Scientist: How does an antibody grip a helical surface where leucines lie beside charged aspartate and arginine side chains? The target is a winged helix-turn-helix transcriptional regulator from a Leptospiraceae bacterium.

Target sequence: MRPKRTDLSEGELDEVFHALADGTRRKMLQMMAAGPCRVGDFTEQFSITAPAISRHLRVLERSGLIRRTVTGRNHQISLRPNALLGIDQWLRQYSAFWEGNLDSLEKYVLKKKNTRK

Starting Fv, numbered sequentially along each chain: VH: QVQLVQSGGGVVQPRRSLRLSCAASGFTLSRSSMHWVRQAPGKGLEWVAVILIVLDFKYYADSVKGRFTVSRDNSKNTLYLQMNSLRAEDTSVYYCARAFYYSSDSSDYFDALDTWGQGTLVTVSS VL: QPVLTQPPSASGSPGQRVTISCSGSSSNTGILGVNWYQQLPGTAPKLLIYSNNKRPSGVPDRFSGSKSGTSASLAISGLQSEDEAVYYCAAPPGENGLGKVFGGGTKLTVL

The predicted pose of the binder on its target:
């Protein structure tokens, strides 16, 4: 259990949502749930370049969702799940609100989809 | 009238698979983090897995990583535990449980299990 | 990951007060936000106390929780025969994990 910390700031919340807004990053987080990873694990899994993976890792590090541990030339990337718990708690405390606003968001997304043409 | 009703247990041989079900009523399962907890005969409680609200993010105890998969089907309001490559030490009563987050006086995050299913016995024996 | 240590058993007579301890294997930072669960014979666990000292709706106020230094305690006053059960403390596994760590459980006998 971590010692005392405040609720996520608006800036911290923004960084986490930004990090989660990409499908590759979301899958990277799931891979790290099974244990620490290296860049090579991601390049093999996603068939993309190491520079592309490095950009994703920077976004994830900025959000506080991962930790990088360097031993010599070895970079281990591991999950820091506390930021996910903060978002999960945030979502749960607004569950009734989210149910109502999901209906409104669904209508908005469908309306916007119809007008994109 | 929050309730979790479990099914899918039984006796299986080692290295076989089994899927447990946990049907929720009185609440929307996708709006809660859900846990699996097991209890070997005559032993204490052991946490197994969680699926979070955020992203349906999944996290597992080391003892089951790579073998067990938690999932849910929101259209059926049902939580699942897929158990592969079963071992004798997996023999337990398996409980599903709903997490209820409580804001504390401090900034600590707490995750109380406020609703439990009735438990499903899985016996792995040759 | 922290280990939660409980006495394996406890006992008391009807009407008395009994306490059950729960201590981490590490320093004070290993026990924050302790929950307590009651497991009656042959049944699923039931949440009894959350966030060290808070009771969910429907739990009688003769059940109370506290935290003192490196340990947490569950107190049961006005002990009744239906309180005979196994009691588990639980806490988060620390900042780098998800899930729960449970104590080994304390079997309470009402004499």
């Amino acid at each position: 259990m971590r010692p005392k910390r405040t609720d996520l700031s608006e800036g911290e919340l923004d960084e986490v949502f930004h990090a989660l807004a990409d499908g590759t990053r979301r899958k990277m987080l799931q891979m790290m749930a099974a244990g620490p990873c290296r860049v090579g694990d991601f390049t093999e899994q996603f068939s993309i370049t190491a520079p592309a993976i490095s950009r994703h890792l920077r976004v994830l590090e900025r959000s506080g969702l991962i930790r990088r541990t360097v031993t010599g030339r070895n970079h281990q990337i591991s999950l820091r799940p506390n930021a996910l718990l903060g978002i999960d708690q945030w979502l749960r405390q607004y569950s009734a609100f989210w149910e109502g606003n999901l209906d409104s968001l669904e209508k908005y997304v469908l309306k916007k989809k119809n007008t994109r043409k | 009238q929050v309730q979790l009703v479990q099914s899918g247990g039984g006796v299986v041989q080692p290295r076989r698979s089994l899927r447990l079900s946990c049907a929720a009523s009185g609440f929307t399962l996708s709006r809660s983090s859900m846990h699996w907890v097991r209890q070997a005969p005559g032993k204490g409680l052991e946490w197994v897995a969680v699926i979070l609200i955020v992203l349906d993010f999944k996290y597992y105890a080391d003892s089951v990583k790579g073998r067990f998969t938690v999932s849910r089907d929101n259209s059926k309001n049902t939580l699942y535990l897929q158990m592969n490559s079963l071992r004798a030490e997996d023999t337990s009563v398996y409980y599903c449980a709903r997490a209820f987050y409580y804001s504390s006086d401090s900034s600590d995050y707490f995750d109380a299990l406020d609703t439990w299913g009735q438990g499903t016995l899985v016996t792995v024996s040759s | 990951q922290p280990v939660l240590t409980q006495p394996p058993s406890a006992s008391g007579s009807p009407g008395q007060r009994v306490t059950i301890s729960c201590s981490g294997s590490s320093s004070n930072t290993g026990i924050l936000g302790v929950n307590w669960y009651q497991q009656l014979p042959g049944t699923a666990p039931k949440l009894l106390i959350y966030s060290n000292n808070k009771r969910p709706s429907g739990v009688p106020d003769r059940f109370s929780g506290s935290k003192s230094g490196t340990s947490a305690s569950l107190a049961i006053s006005g002990l009744q025969s239906e309180d005979e059960a196994v009691y588990y403390c639980a806490a988060p596994p620390g900042e780098n994990g998800l899930g729960k760590v449970f104590g080994g459980g304390t079997k309470l006998t009402v004499l």

Colleague: It has to cover greasy patches without stranding charges away from water. All structures and binding outcomes here are computed, not measured.

Scientist: VH Leu55, in CDR-H2, rests against target Arg26. Is Leu55→Pro a help, a hindrance or neither?

Colleague: A large predicted hindrance, leaving no reliable binding pose. Proline probably distorts the loop and offers less reach.

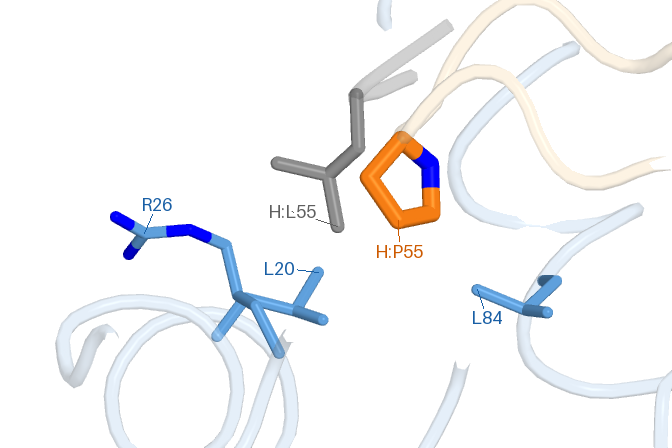
VH Leu55→Pro near target Leu20, Arg26 and Leu84, with the old side chain gray, the new one orange and target residues blue. Dashes in these pictures mark polar contacts in a single prediction; the discussion ignores those that don't recur across predictions.

Scientist: VL Leu98, in CDR-L3, touches target Pro81 and Leu85. Does Leu98→Phe gain or lose affinity?

Colleague: It loses predicted affinity. The ring meets target Leu79, Pro81 and Leu84 but leaves Leu85, and VL Asn96 loses its hydrogen bond to target Arg67. The bulk may displace the loop.

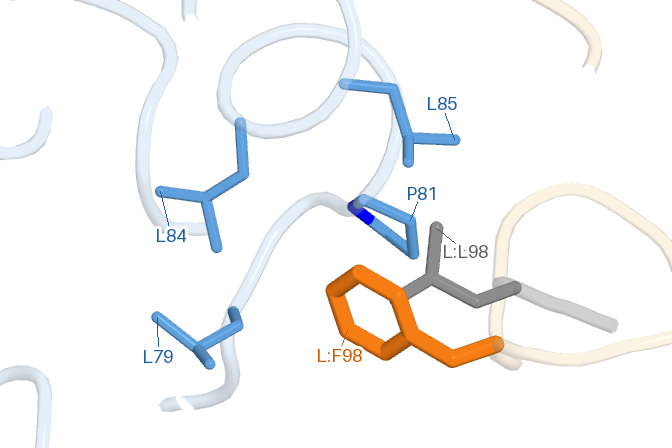
VL Leu98→Phe with target Leu79, Pro81, Leu84 and Leu85.

Scientist: VH Tyr101, in CDR-H3, lies against target Leu85, Gln89 and Arg92. Would Tyr101→Lys make a better binder?

Colleague: Probably not; it is predicted to be worse. The binder shifts, and lysine only grazes target Arg92 and Gln93. A flexible cation seems a poor substitute for a ring beside arginine.

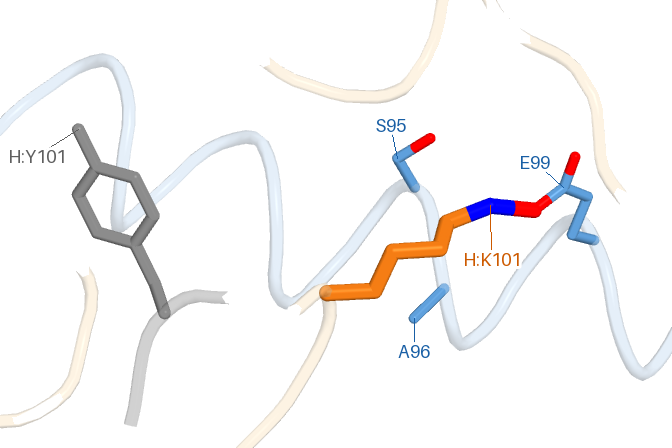
VH Tyr101→Lys, the old binder overlaid on the new pose, with target Ser95, Ala96 and Glu99.

Scientist: Back to VH Leu55, against target Arg26. What happens with Leu55→Ile?

Colleague: Modelled binding improves, making this candidate the incumbent, the design we build on. In a shifted pose, isoleucine touches target Leu20 as well as Arg26, while VL Asn96 trades its bond to target Arg67 for contact with Asn82. Branching nearer the backbone may fit this patch better.

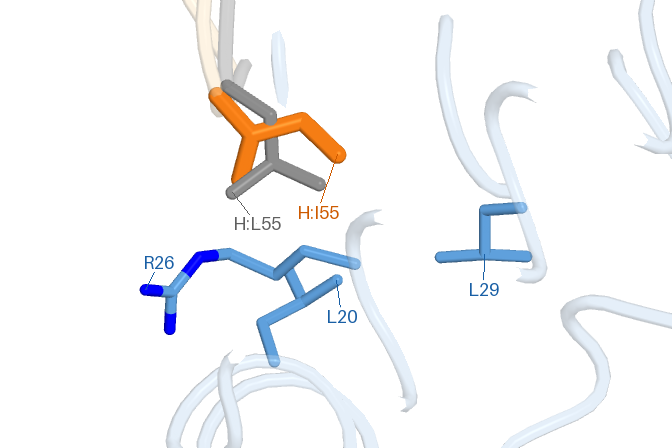
VH Leu55→Ile, the old binder overlaid on the new pose, with target Leu20, Arg26 and Leu29.

Scientist: VL Gly97, in CDR-L3, just brushes target Leu85. Does Gly97→Pro bind more poorly than the incumbent, or not?

Colleague: It is predicted to bind more strongly, and is kept. Proline sits against target Pro81 and Leu85, although VH Tyr109 loses a hydrogen bond to the target's Thr6 backbone and VL Asn96 leaves target Asn82. The ring probably adds nonpolar contact and steadies the loop.

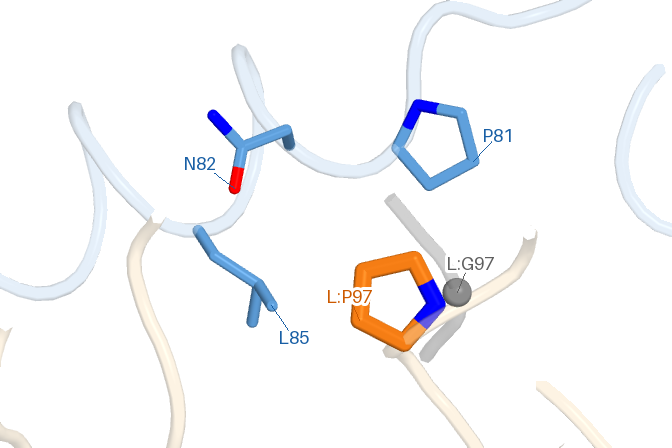
VL Gly97→Pro with target Pro81, Asn82 and Leu85.

Scientist: VH Phe57, in CDR-H2, nestles among target Leu29, Gln30, Ala33, Leu79 and Leu84. What is your verdict on Phe57→Trp?

Colleague: A severe hindrance to predicted binding. No trustworthy pose emerges, so I can only infer that this largely hydrophobic pocket is too tight for an indole.

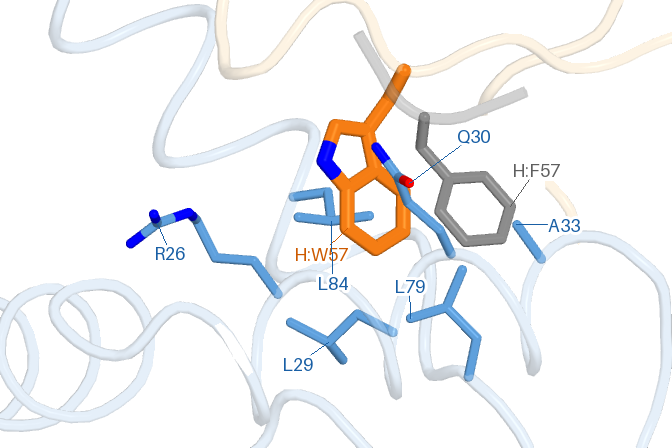
VH Phe57→Trp with target Leu29, Gln30, Ala33, Leu79 and Leu84.

Scientist: VH Tyr102, in CDR-H3, skims target Gln89. Does affinity rise or fall with Tyr102→Thr?

Colleague: Computed affinity hardly moves, so tyrosine stays. Threonine makes no lasting contact. VH Ser33 gains a hydrogen bond to target Arg92 and VH Arg98 no longer crowds that like charge, but VH Tyr101 loses target Leu85. These changes may cancel, or the position may matter little.

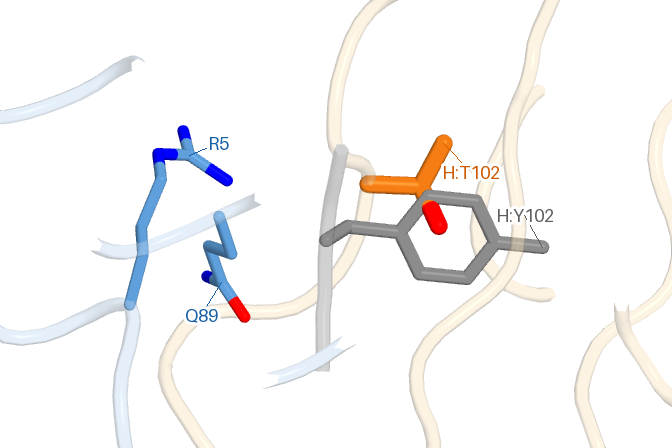
VH Tyr102→Thr with target Arg5 and Gln89.

Scientist: VH Ser33, in CDR-H1, hydrogen-bonds to target Asp88. Would Ser33→Ala improve the binder?

Colleague: Probably, yes; the prediction is better, and the mutation joins the incumbent. Alanine scarcely reaches Asp88, while VH Tyr109 exchanges target Gln89 for Asn82. The contacts don't readily explain the gain; perhaps serine's bond does not repay the cost of shedding water.

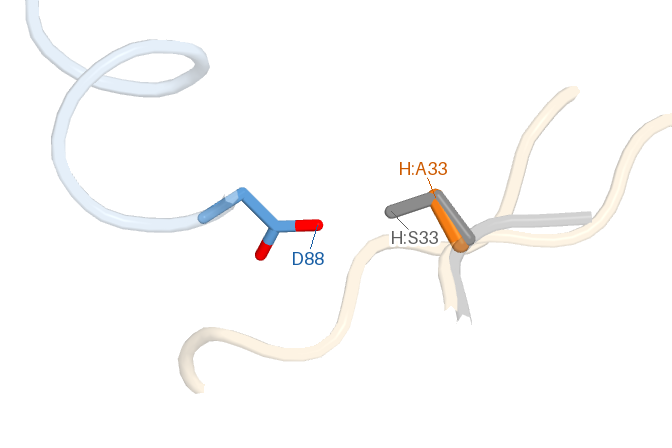
VH Ser33→Ala with target Asp88.

Scientist: VL Leu98 now leans on target Pro81. What happens to binding with Leu98→Asp?

Colleague: It is expected to deteriorate sharply, and the pose becomes uncertain. A carboxylate is probably costly against this nonpolar surface. Given the phenylalanine result, both size and hydrophobicity seem to matter.

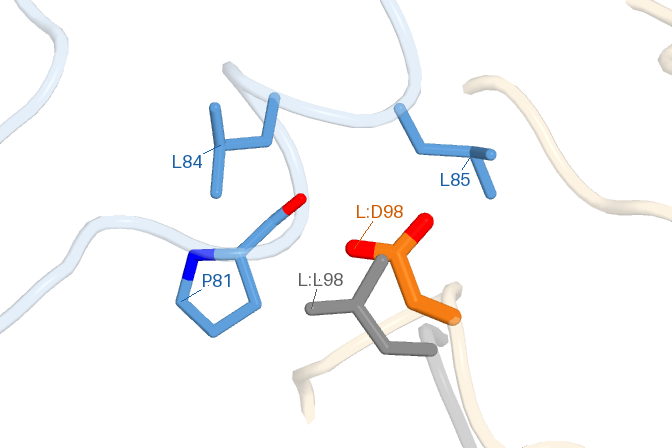
VL Leu98→Asp, overlaid on the earlier pose, with target Pro81, Leu84 and Leu85.

Scientist: VH Ile53, in CDR-H2, contacts target Asp88, Leu91 and Arg92, and its backbone hydrogen-bonds to Asp88. Is Ile53→Trp a poorer binder, or not?

Colleague: Far poorer, as modelled. The backbone bond survives, but the side chain lies over target Leu91, Arg92 and Ser95 and leaves Asp88. Despite new contacts elsewhere, VH Arg31 loses target Ser95 and VH Tyr109 loses target Asn82. The large ring may disturb its neighbours' fit.

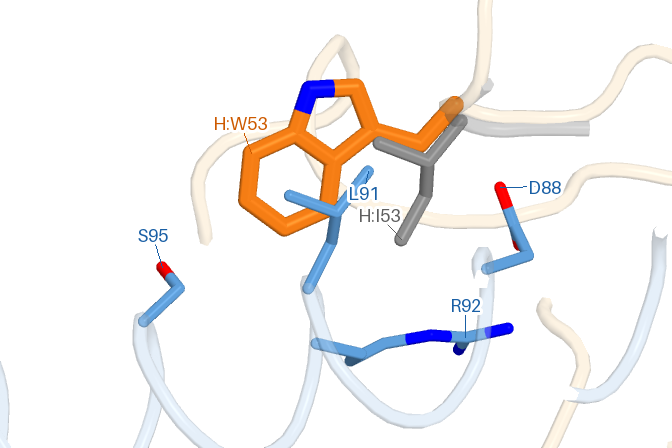
VH Ile53→Trp with target Asp88, Leu91, Arg92 and Ser95.

Scientist: VH Arg31, in CDR-H1, touches target Ser95 and hydrogen-bonds through its backbone to target Arg92. Does Arg31→Ser help or hinder?

Colleague: Neither, really, in the predictions, so the incumbent stands. Serine loses the Ser95 contact but keeps the backbone bond, suggesting that the long side chain contributes little.

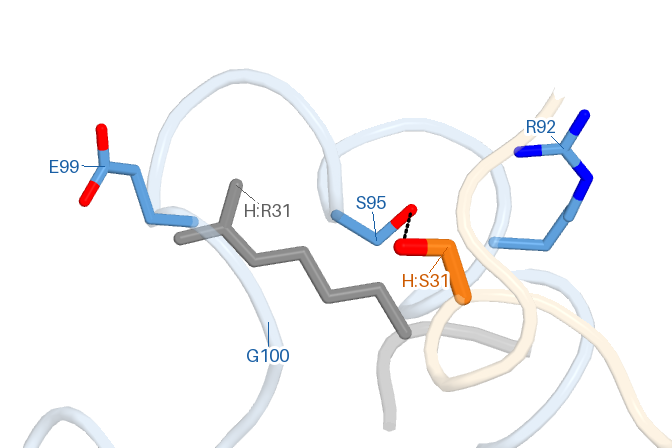
VH Arg31→Ser with target Arg92, Ser95 and Glu99.

Scientist: VH Ile55 now contacts target Leu20, Arg26 and Leu29. Is affinity gained or lost with Ile55→Asp?

Colleague: Much predicted affinity is lost, and no dependable pose remains. Aspartate could in principle pair with Arg26, but burying its charge beside the leucines probably costs more.

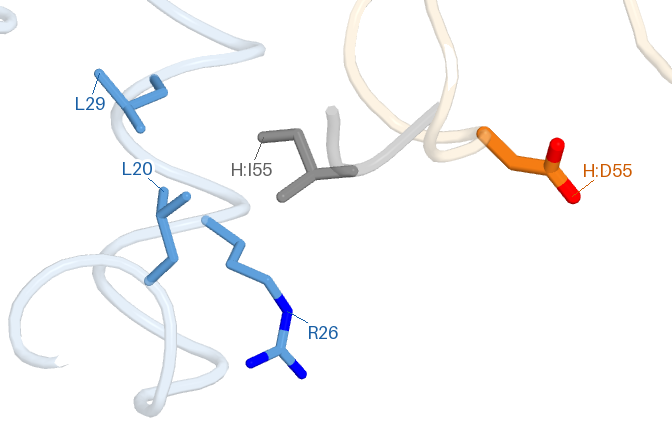
VH Ile55→Asp, overlaid on the earlier pose, with target Leu20, Arg26 and Leu29.

Scientist: VH Tyr101 now spans target Leu85, Asp88, Gln89 and Arg92, hydrogen-bonding to Asp88. Would Tyr101→Arg be better?

Colleague: Probably not; modelled binding is far worse. In a shifted pose, arginine hydrogen-bonds to Gln89 and touches Arg92 but abandons Leu85 and Asp88. VH Arg31 and Tyr109 also lose their backbone bonds to the target. As with lysine, losing the ring and adding positive charge probably both hurt.

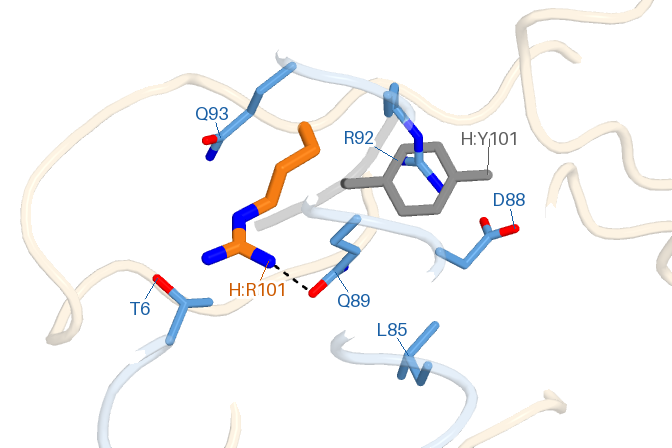
VH Tyr101→Arg with target Leu85, Asp88, Gln89 and Arg92.

Scientist: VH Arg31 still meets target Arg92 and Ser95. What does Arg31→Thr do?

Colleague: Predicted binding stays about level, so arginine remains. Threonine keeps both contacts and adds a side-chain hydrogen bond to Arg92. As with serine, the backbone bond seems to be what counts.

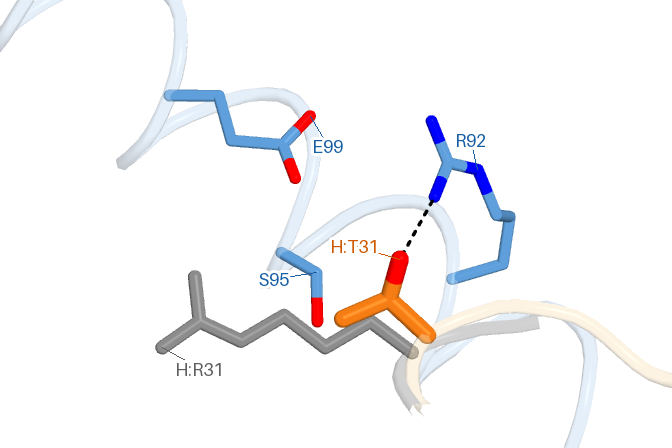
VH Arg31→Thr with target Arg92, Ser95 and Glu99.

Scientist: VH Leu52, in CDR-H2, lies against target Asp88. Does the Leu52→Asn candidate bind more weakly, or not?

Colleague: Much more weakly, by prediction, with no convincing pose. That contact alone doesn't explain it. Leucine may support the loop whose backbone holds Asp88.

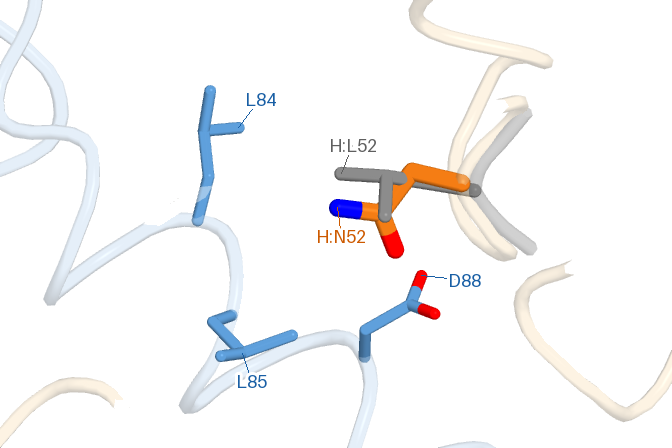
VH Leu52→Asn, overlaid on the earlier pose, with target Leu84, Leu85 and Asp88.

Scientist: Which design is best overall?

Colleague: The one carrying VH Leu55→Ile, VH Ser33→Ala and VL Gly97→Pro. It is predicted to bind far better than the start, with a confidently modelled interface.

Final sequence: VH: QVQLVQSGGGVVQPRRSLRLSCAASGFTLSRSAMHWVRQAPGKGLEWVAVILIVIDFKYYADSVKGRFTVSRDNSKNTLYLQMNSLRAEDTSVYYCARAFYYSSDSSDYFDALDTWGQGTLVTVSS VL: QPVLTQPPSASGSPGQRVTISCSGSSSNTGILGVNWYQQLPGTAPKLLIYSNNKRPSGVPDRFSGSKSGTSASLAISGLQSEDEAVYYCAAPPGENPLGKVFGGGTKLTVL

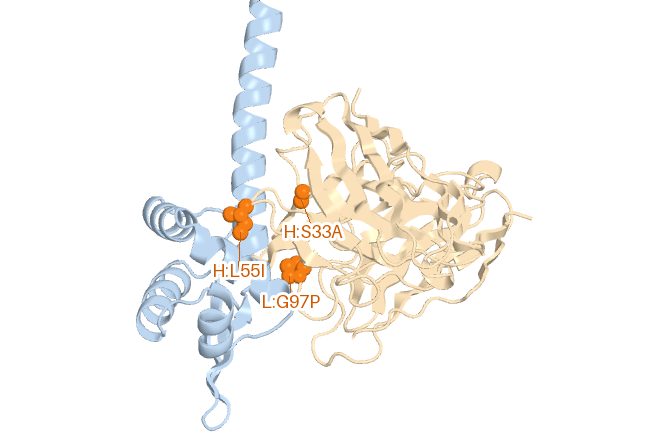
The final complex, with the target pale blue, the binder pale orange and the mutated side chains as orange spheres.

Scientist: So what does this target want from a binder?

Colleague: The predictions favor a snug, hydrophobic CDR-H2. VH Ile55 covers target Leu20, Arg26 and Leu29, and VH Phe57 fills the neighbouring pocket. Aliphatic VH Leu52 and Ile53 flank target Asp88, which takes hydrogen bonds from the backbones of VH Ile53 and Val54, and from VH Tyr101. Nearby, alanine is preferred to serine at VH position 33.

They also favor tyrosine's uncharged ring at VH position 101, and nonpolar VL Pro97 and Leu98 over target Pro81. VH positions 31 and 102 tolerate the small polar replacements tried, without benefit.

They argue against larger rings at VH positions 53 and 57 or VL position 98, aspartate against the hydrophobic patches, and positive charge at VH position 101. Asparagine at VH position 52 is disfavored too, as is proline at VH position 55, although proline suits VL position 97.